User: A tryptophan sits in a loop between helices at the binding site of my target, a bacterial IrrE N-terminal-like domain-containing protein. What does a minibinder need here?

Target: MFHPWRALRTLTHVVVVWARPHPTAPAATDGATVIWLDPRMTQAERRCALTHELVHLEHGHRGCQPPAVEHAVRAAAARQLITLEQLADALPWSMSLDELADELWVTPLVLTDRLAGLTRTEREHLAALATEHSA

Starting binder: QNKNRPATKEEKSKFYKEILFIIFSTRKFVKESNYSEEEKEKFNKILALLLKKLINDEKVKEFEEVLEIAKKLKKLVQ

In silico complex, binder last:
């Protein structure tokens, strides 16, 4: 399972400030040394928000990004947070989208981003795994 | 052919939310039902095949077909 806090520890020049950076945004980064996180977020929300900001930081994104760049960041974060194997293991047994998101330790938004971003190869592999090879 | 185009990312997100809601709620209904274990196995196999089909969808037409099948299966089960 991906642990963004472990990834953060390897970035010794980056600090987390526990404060909401904006009325409309619970997390942000300066693209270099600071990540802001709203302390009122749940564990799943913190995990997702931190991962999202780490992707921005990896790409040196400073300031507001165009919608296309933000969508790409969301897709990359969702791929780090949810592996194909995790999806394959959970999809056959889940009883709701909220339950599935909880089992994967992500927000429903990140789950939806992961599903919408499936590649052809991933869809083929996931379909084979999810049906337990029963055609 | 009017819907043979690939679904946009936004359309896929909406289809996944709607279709998975139906598939998961039907799966829950079957689990909590008084159907025999044999009937539950049949319904669960059909639901798994529908999930496989959903996962392989790319075109708007394909998603709409799966949505209609999911609705019909829900009515059949309930």

Model: The binder's first helix runs from the target's Ala116 to the loop holding that tryptophan, Trp93, while its second meets target Leu91, Arg123 and Ala127. All structures and binding outcomes here are computed, not measured in an assay. Each mutant is compared with the template, the best design so far.

User: What about changing the binder's phenylalanine 24 to aspartate and glutamate 58 to isoleucine?

Model: This mutant is predicted to bind far worse, with no reliable pose. In the template, Phe24 lies against target residues Ser94 through Leu97 and Leu100, and Glu58 forms a salt bridge with target Arg123. Losing either the aromatic packing or the charge pair could be responsible.

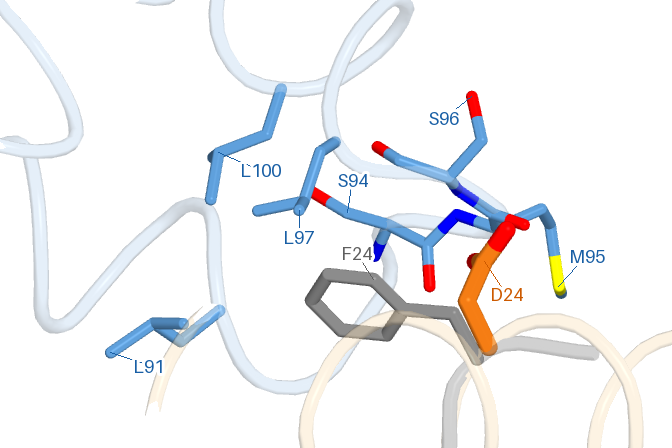
Phenylalanine 24 to aspartate on the template's pose, with the old side chain gray, the new orange, and target residues including Met95 and Leu97 blue. Dashes in these pictures mark polar contacts in a single prediction; the text counts only contacts that most of the models share.

User: And asparagine 56 to glutamate?

Model: The predicted effect is large and positive, and this becomes the template. On the second helix, Asn56 only grazes target Arg123, Glu124 and Ala127, whereas the longer Glu56 settles against Ala127. That modest contact hardly explains the whole gain.

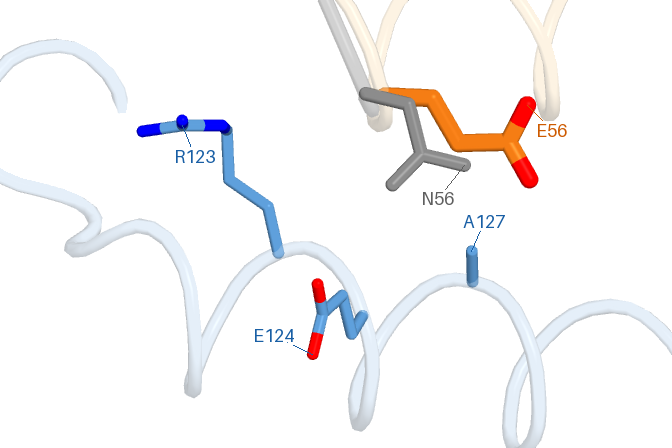
Asparagine 56 to glutamate, near target Arg123, Glu124 and Ala127.

User: Serine 13 to tyrosine, with tyrosine 16 to methionine?

Model: The pair underperforms badly in silico and cannot be placed confidently. Ser13 sits close to target Thr112 and Ala116, and Tyr16 rests on target Leu115. Crowding at 13 or losing the ring at 16 may be the cause.

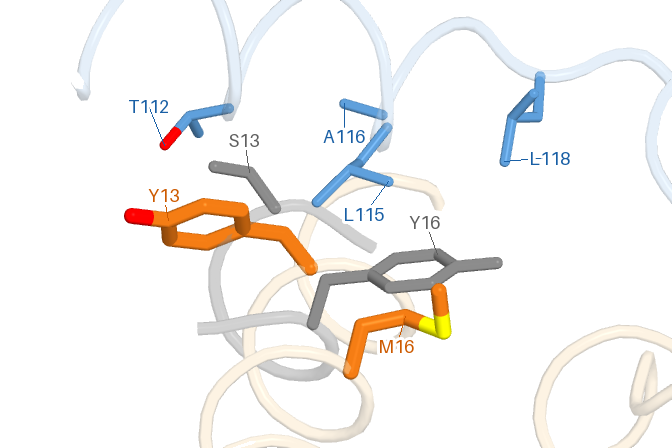
Serine 13 to tyrosine and tyrosine 16 to methionine, near target Thr112, Leu115 and Ala116.

User: Lysine 12 to alanine?

Model: Predicted binding is much worse. Lys12 leans on target Ala116, despite the like charge of target Arg123 nearby. Ala12 makes no lasting contact, and binder Lys17 leaves target Thr112. The lysine's packing may outweigh any repulsion.

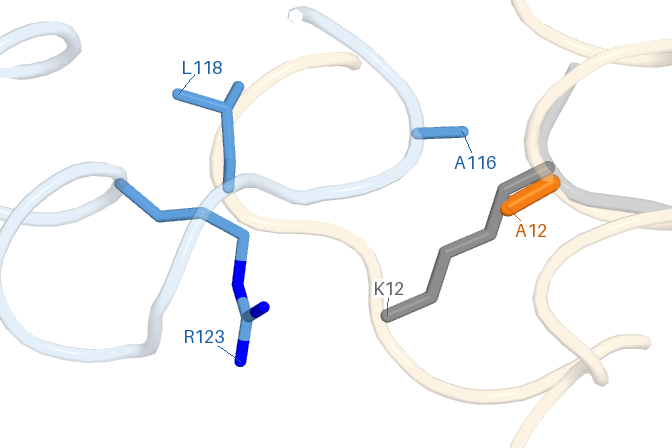
Lysine 12 to alanine, near target Ala116 and Arg123.

User: How about tyrosine 16 to glycine plus leucine 51 to valine?

Model: The predicted effect is strongly negative, leaving no dependable pose. Tyr16 and Leu51 cover target Leu115 and Leu91, respectively. Both substitutions remove hydrophobic surface, and glycine may also loosen the helix.

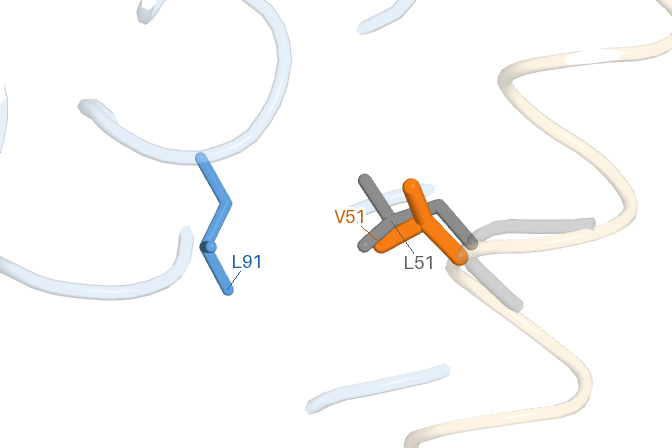
Leucine 51 to valine on the template's pose, beside target Leu91.

User: Lysine 17 to valine and lysine 31 to methionine?

Model: This mutant is predicted to bind far worse. Val17 keeps the lysine's contact with target Thr112 and adds Leu97, while Met31 rests on target Met95, which Lys31 only brushes. These contacts do not explain the loss.

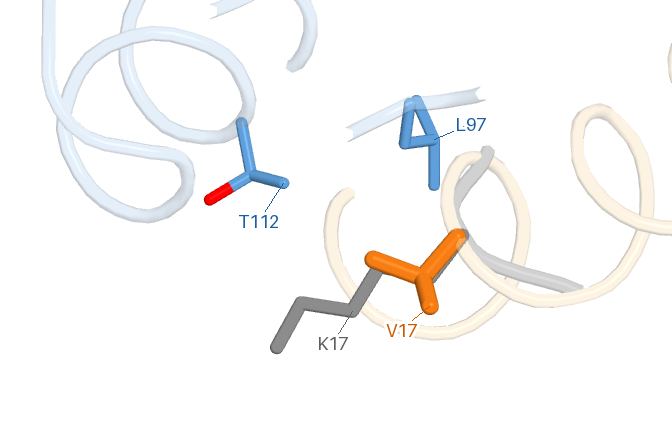
Lysine 17 to valine, near target Leu97 and Thr112.

User: Arginine 27 to serine, with isoleucine 55 to aspartate?

Model: It underperforms heavily in silico, with no trustworthy pose. Arg27 hydrogen-bonds to the target backbone at Leu91, Pro92 and Ser94, probably beyond serine's reach. Ile55 nestles against target Arg123, Leu126 and Ala127, where aspartate might bury a charge. Either could account for the drop.

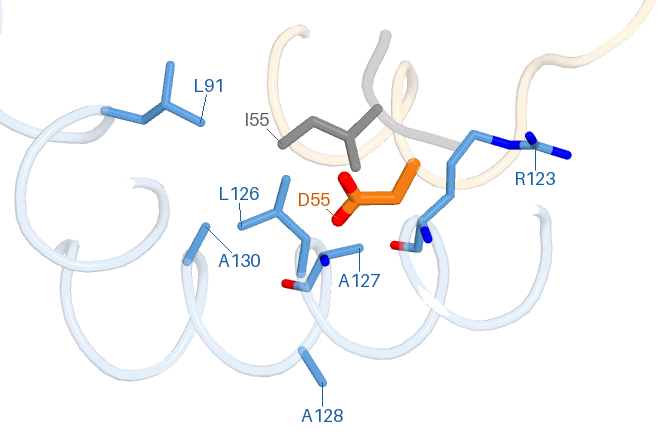
Isoleucine 55 to aspartate on the template's pose, near target Arg123, Leu126 and Ala127.

User: What of lysine 17 to threonine and arginine 27 to methionine?

Model: Modelled binding is far worse, and the placement is uncertain. Methionine is long but cannot donate Arg27's hydrogen bonds to the target loop. Threonine, replacing a lysine that touches target Thr112, suits helices less well and may share the blame.

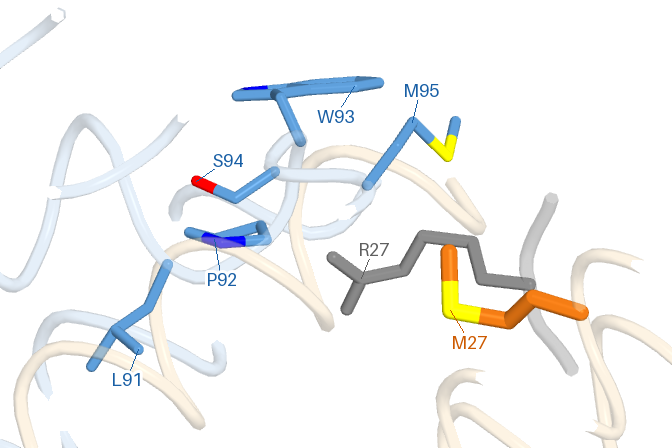
Arginine 27 to methionine on the template's pose, beside target Leu91 through Met95.

User: Lysine 52 to asparagine?

Model: The predicted effect is large and negative. Lys52 only skims target Ala127 and Thr131, while Asn52 holds no contact and the binder sits differently. Such light contacts explain little, though asparagine's weaker helix preference might matter.

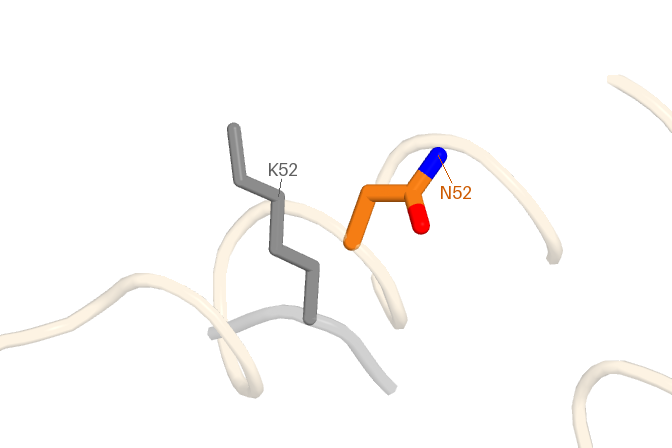
Lysine 52 to asparagine, with the template laid onto the mutant's pose.

User: Lysine 9 to isoleucine together with phenylalanine 21 to glutamate?

Model: This mutant outperforms the template in silico, and both substitutions carry forward. Ile9 sits on target Ala116, which Lys9 scarcely reaches, and Glu21 meets target Leu97, where Phe21 has no steady partner. Binder Ser13 also gains hydrogen bonds to target Thr112 and Asp113. Neither substitution can take sole credit.

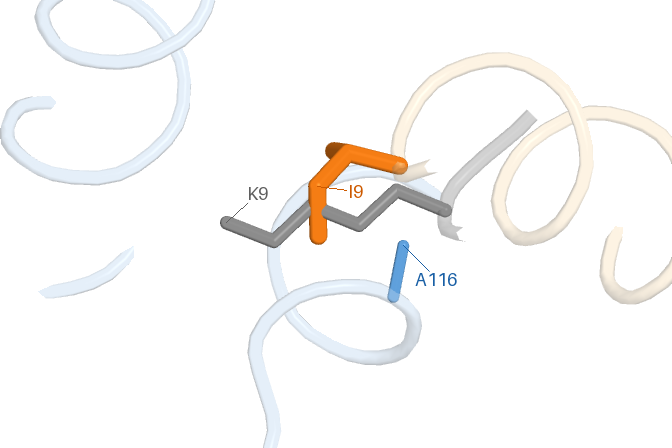
Lysine 9 to isoleucine, beside target Ala116.

User: Serine 13 to arginine?

Model: It is predicted to bind much worse, and no reliable pose emerges. The small hydroxyl of Ser13 bonds to target Thr112 and Asp113, a close fit that arginine probably cannot reproduce.

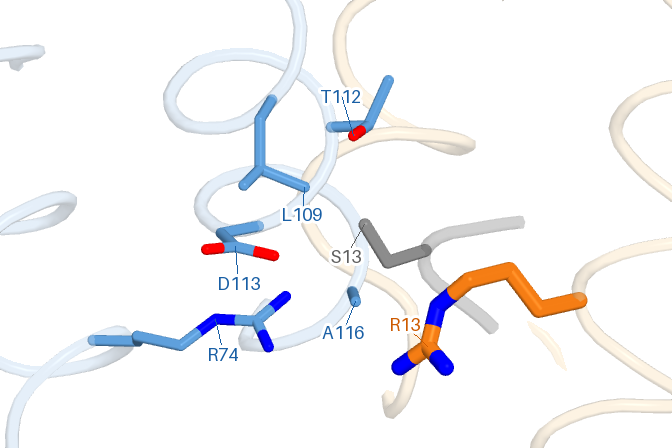
Serine 13 to arginine on the template's pose, near target Arg74, Thr112 and Asp113.

User: What does lysine 12 to alanine do on this template?

Model: It again underperforms severely in silico, this time without a credible pose. Alanine presumably falls short of target Ala116, which Lys12 reaches.

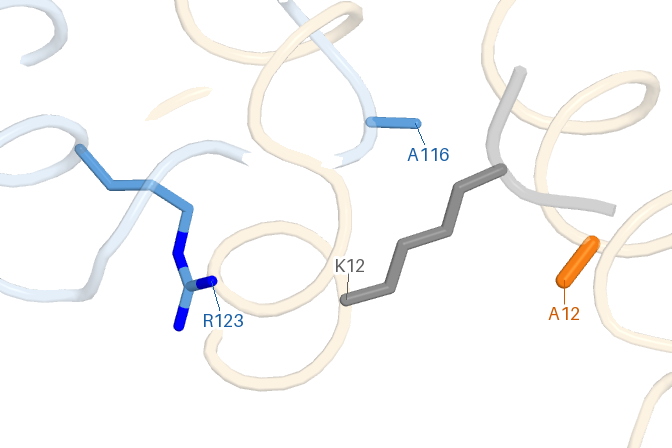
Lysine 12 to alanine on the template's pose, near target Ala116 and Arg123.

User: And lysine 12 to leucine?

Model: Predicted binding is far worse, with the pose unresolved. Like alanine, leucine removes the charge near target Arg123, but it keeps some bulk. That suggests lysine's particular reach across target Ala116, or its charge, matters beyond simple hydrophobicity.

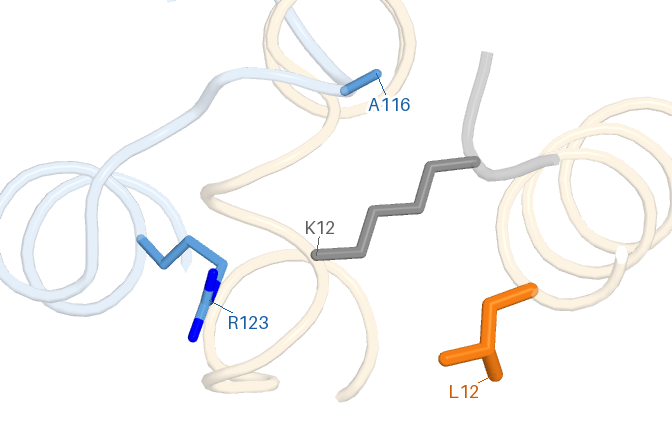
Lysine 12 to leucine on the template's pose, near target Ala116 and Arg123.

User: Isoleucine 9 to phenylalanine?

Model: The predicted effect is positive, making this the template. Ile9 touches only target Ala116, whereas Phe9 also spreads over His71, Arg74, Ala75 and Asp113. Binder Glu10 gains a salt bridge with target Arg74 too. The broad ring appears to bridge two helical stretches of the target.

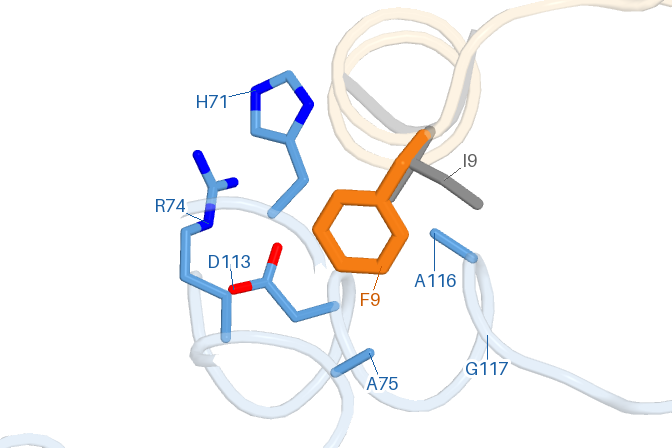
Isoleucine 9 to phenylalanine, among target His71, Arg74, Ala75, Asp113 and Ala116.

User: Phenylalanine 9 to methionine, with serine 13 to arginine?

Model: This mutant is predicted to bind worse. Of the ring's target partners, Met9 retains only Ala116. Arg13 trades serine's hydrogen bonds for a salt bridge with target Asp113, but presses against the like-charged Arg74. Binder Glu10 loses its salt bridge, and Tyr16 slips off target Thr112 and Ala116. The new charge pair apparently cannot offset all this.

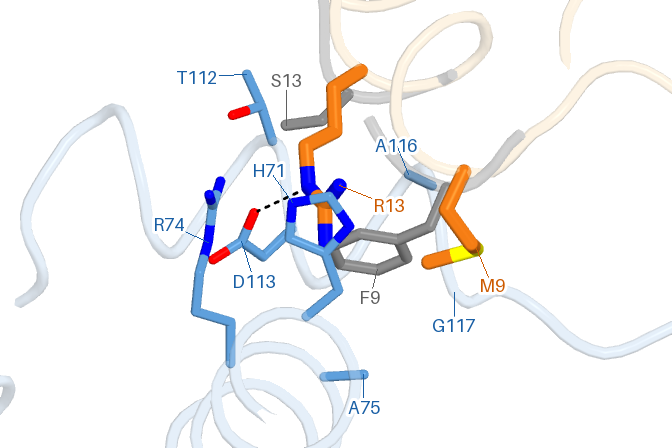
Phenylalanine 9 to methionine and serine 13 to arginine, near target Arg74, Asp113 and Ala116.

User: Alanine 48 to serine?

Model: The predicted effect is about neutral, so the template stays. Ala48 rests on target Thr131, while Ser48 only brushes Ala130, Thr131 and Ser134, and binder Arg27 loses contact with target Met95. Those contacts seem to count for little.

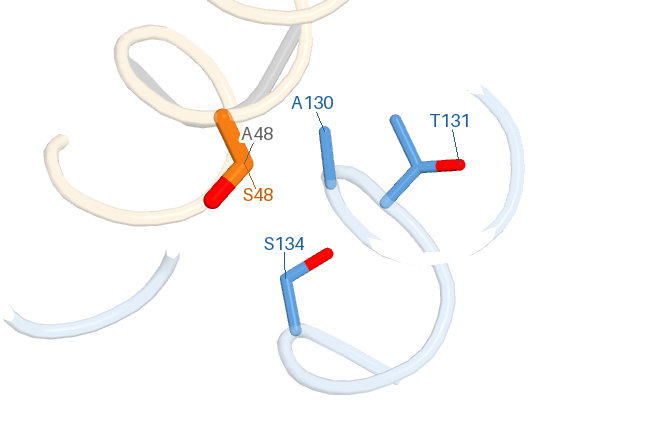
Alanine 48 to serine, near target Ala130, Thr131 and Ser134.

User: Tyrosine 16 to tryptophan and leucine 20 to phenylalanine?

Model: The pair underperforms by a wide margin in silico. Trp16 keeps target Leu115 but loses Thr112 and Ala116, while Phe20 adds target Leu91 and Leu115 to Leu97. Binder Glu10 and Lys12 gain hydrogen bonds, yet Ser13 loses its bond to target Asp113 and Arg27 leaves target Trp93. The larger rings may shift the helix out of its close fit.

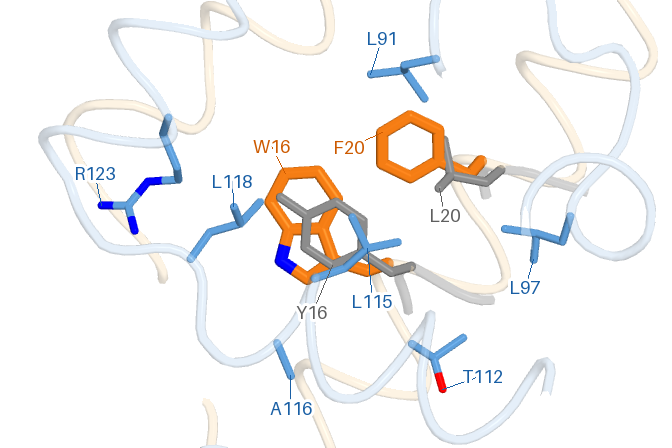
Tyrosine 16 to tryptophan and leucine 20 to phenylalanine, near target Leu91, Leu97 and Leu115.

User: Which design ranks highest overall?

Model: The one carrying lysine 9 to phenylalanine, phenylalanine 21 to glutamate and asparagine 56 to glutamate. It is predicted to bind far better than the start, with a confidently modelled interface.

Its sequence: QNKNRPATFEEKSKFYKEILEIIFSTRKFVKESNYSEEEKEKFNKILALLLKKLIEDEKVKEFEEVLEIAKKLKKLVQ

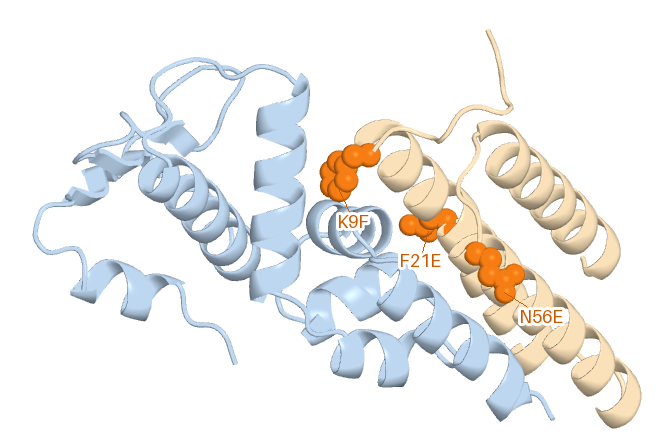
The whole complex, with the target pale blue, the binder pale orange, and side chains that differ from the start as orange spheres.

User: So what does this target want from a binder?

Model: On the first helix, the predictions favor an aromatic ring at 9 between target His71 and Ala116, lysine at 12, and a small hydrogen-bonding serine at 13. On the second, they favor glutamate at 56 beside target Ala127.

Paired substitutions give less direct support for Tyr16, Leu20, Phe24, Leu51 and Ile55 covering the target's leucine-rich surface, Glu21 beside target Leu97, Arg27 bonding to the loop backbone, and Glu58 pairing with target Arg123.

The predictions disfavor bulk at 13, larger rings at 16 and 20 together, alanine or leucine at 12, asparagine at 52, and mutants that shrink or charge the central hydrophobic positions. Added contacts alone do not ensure better predicted binding.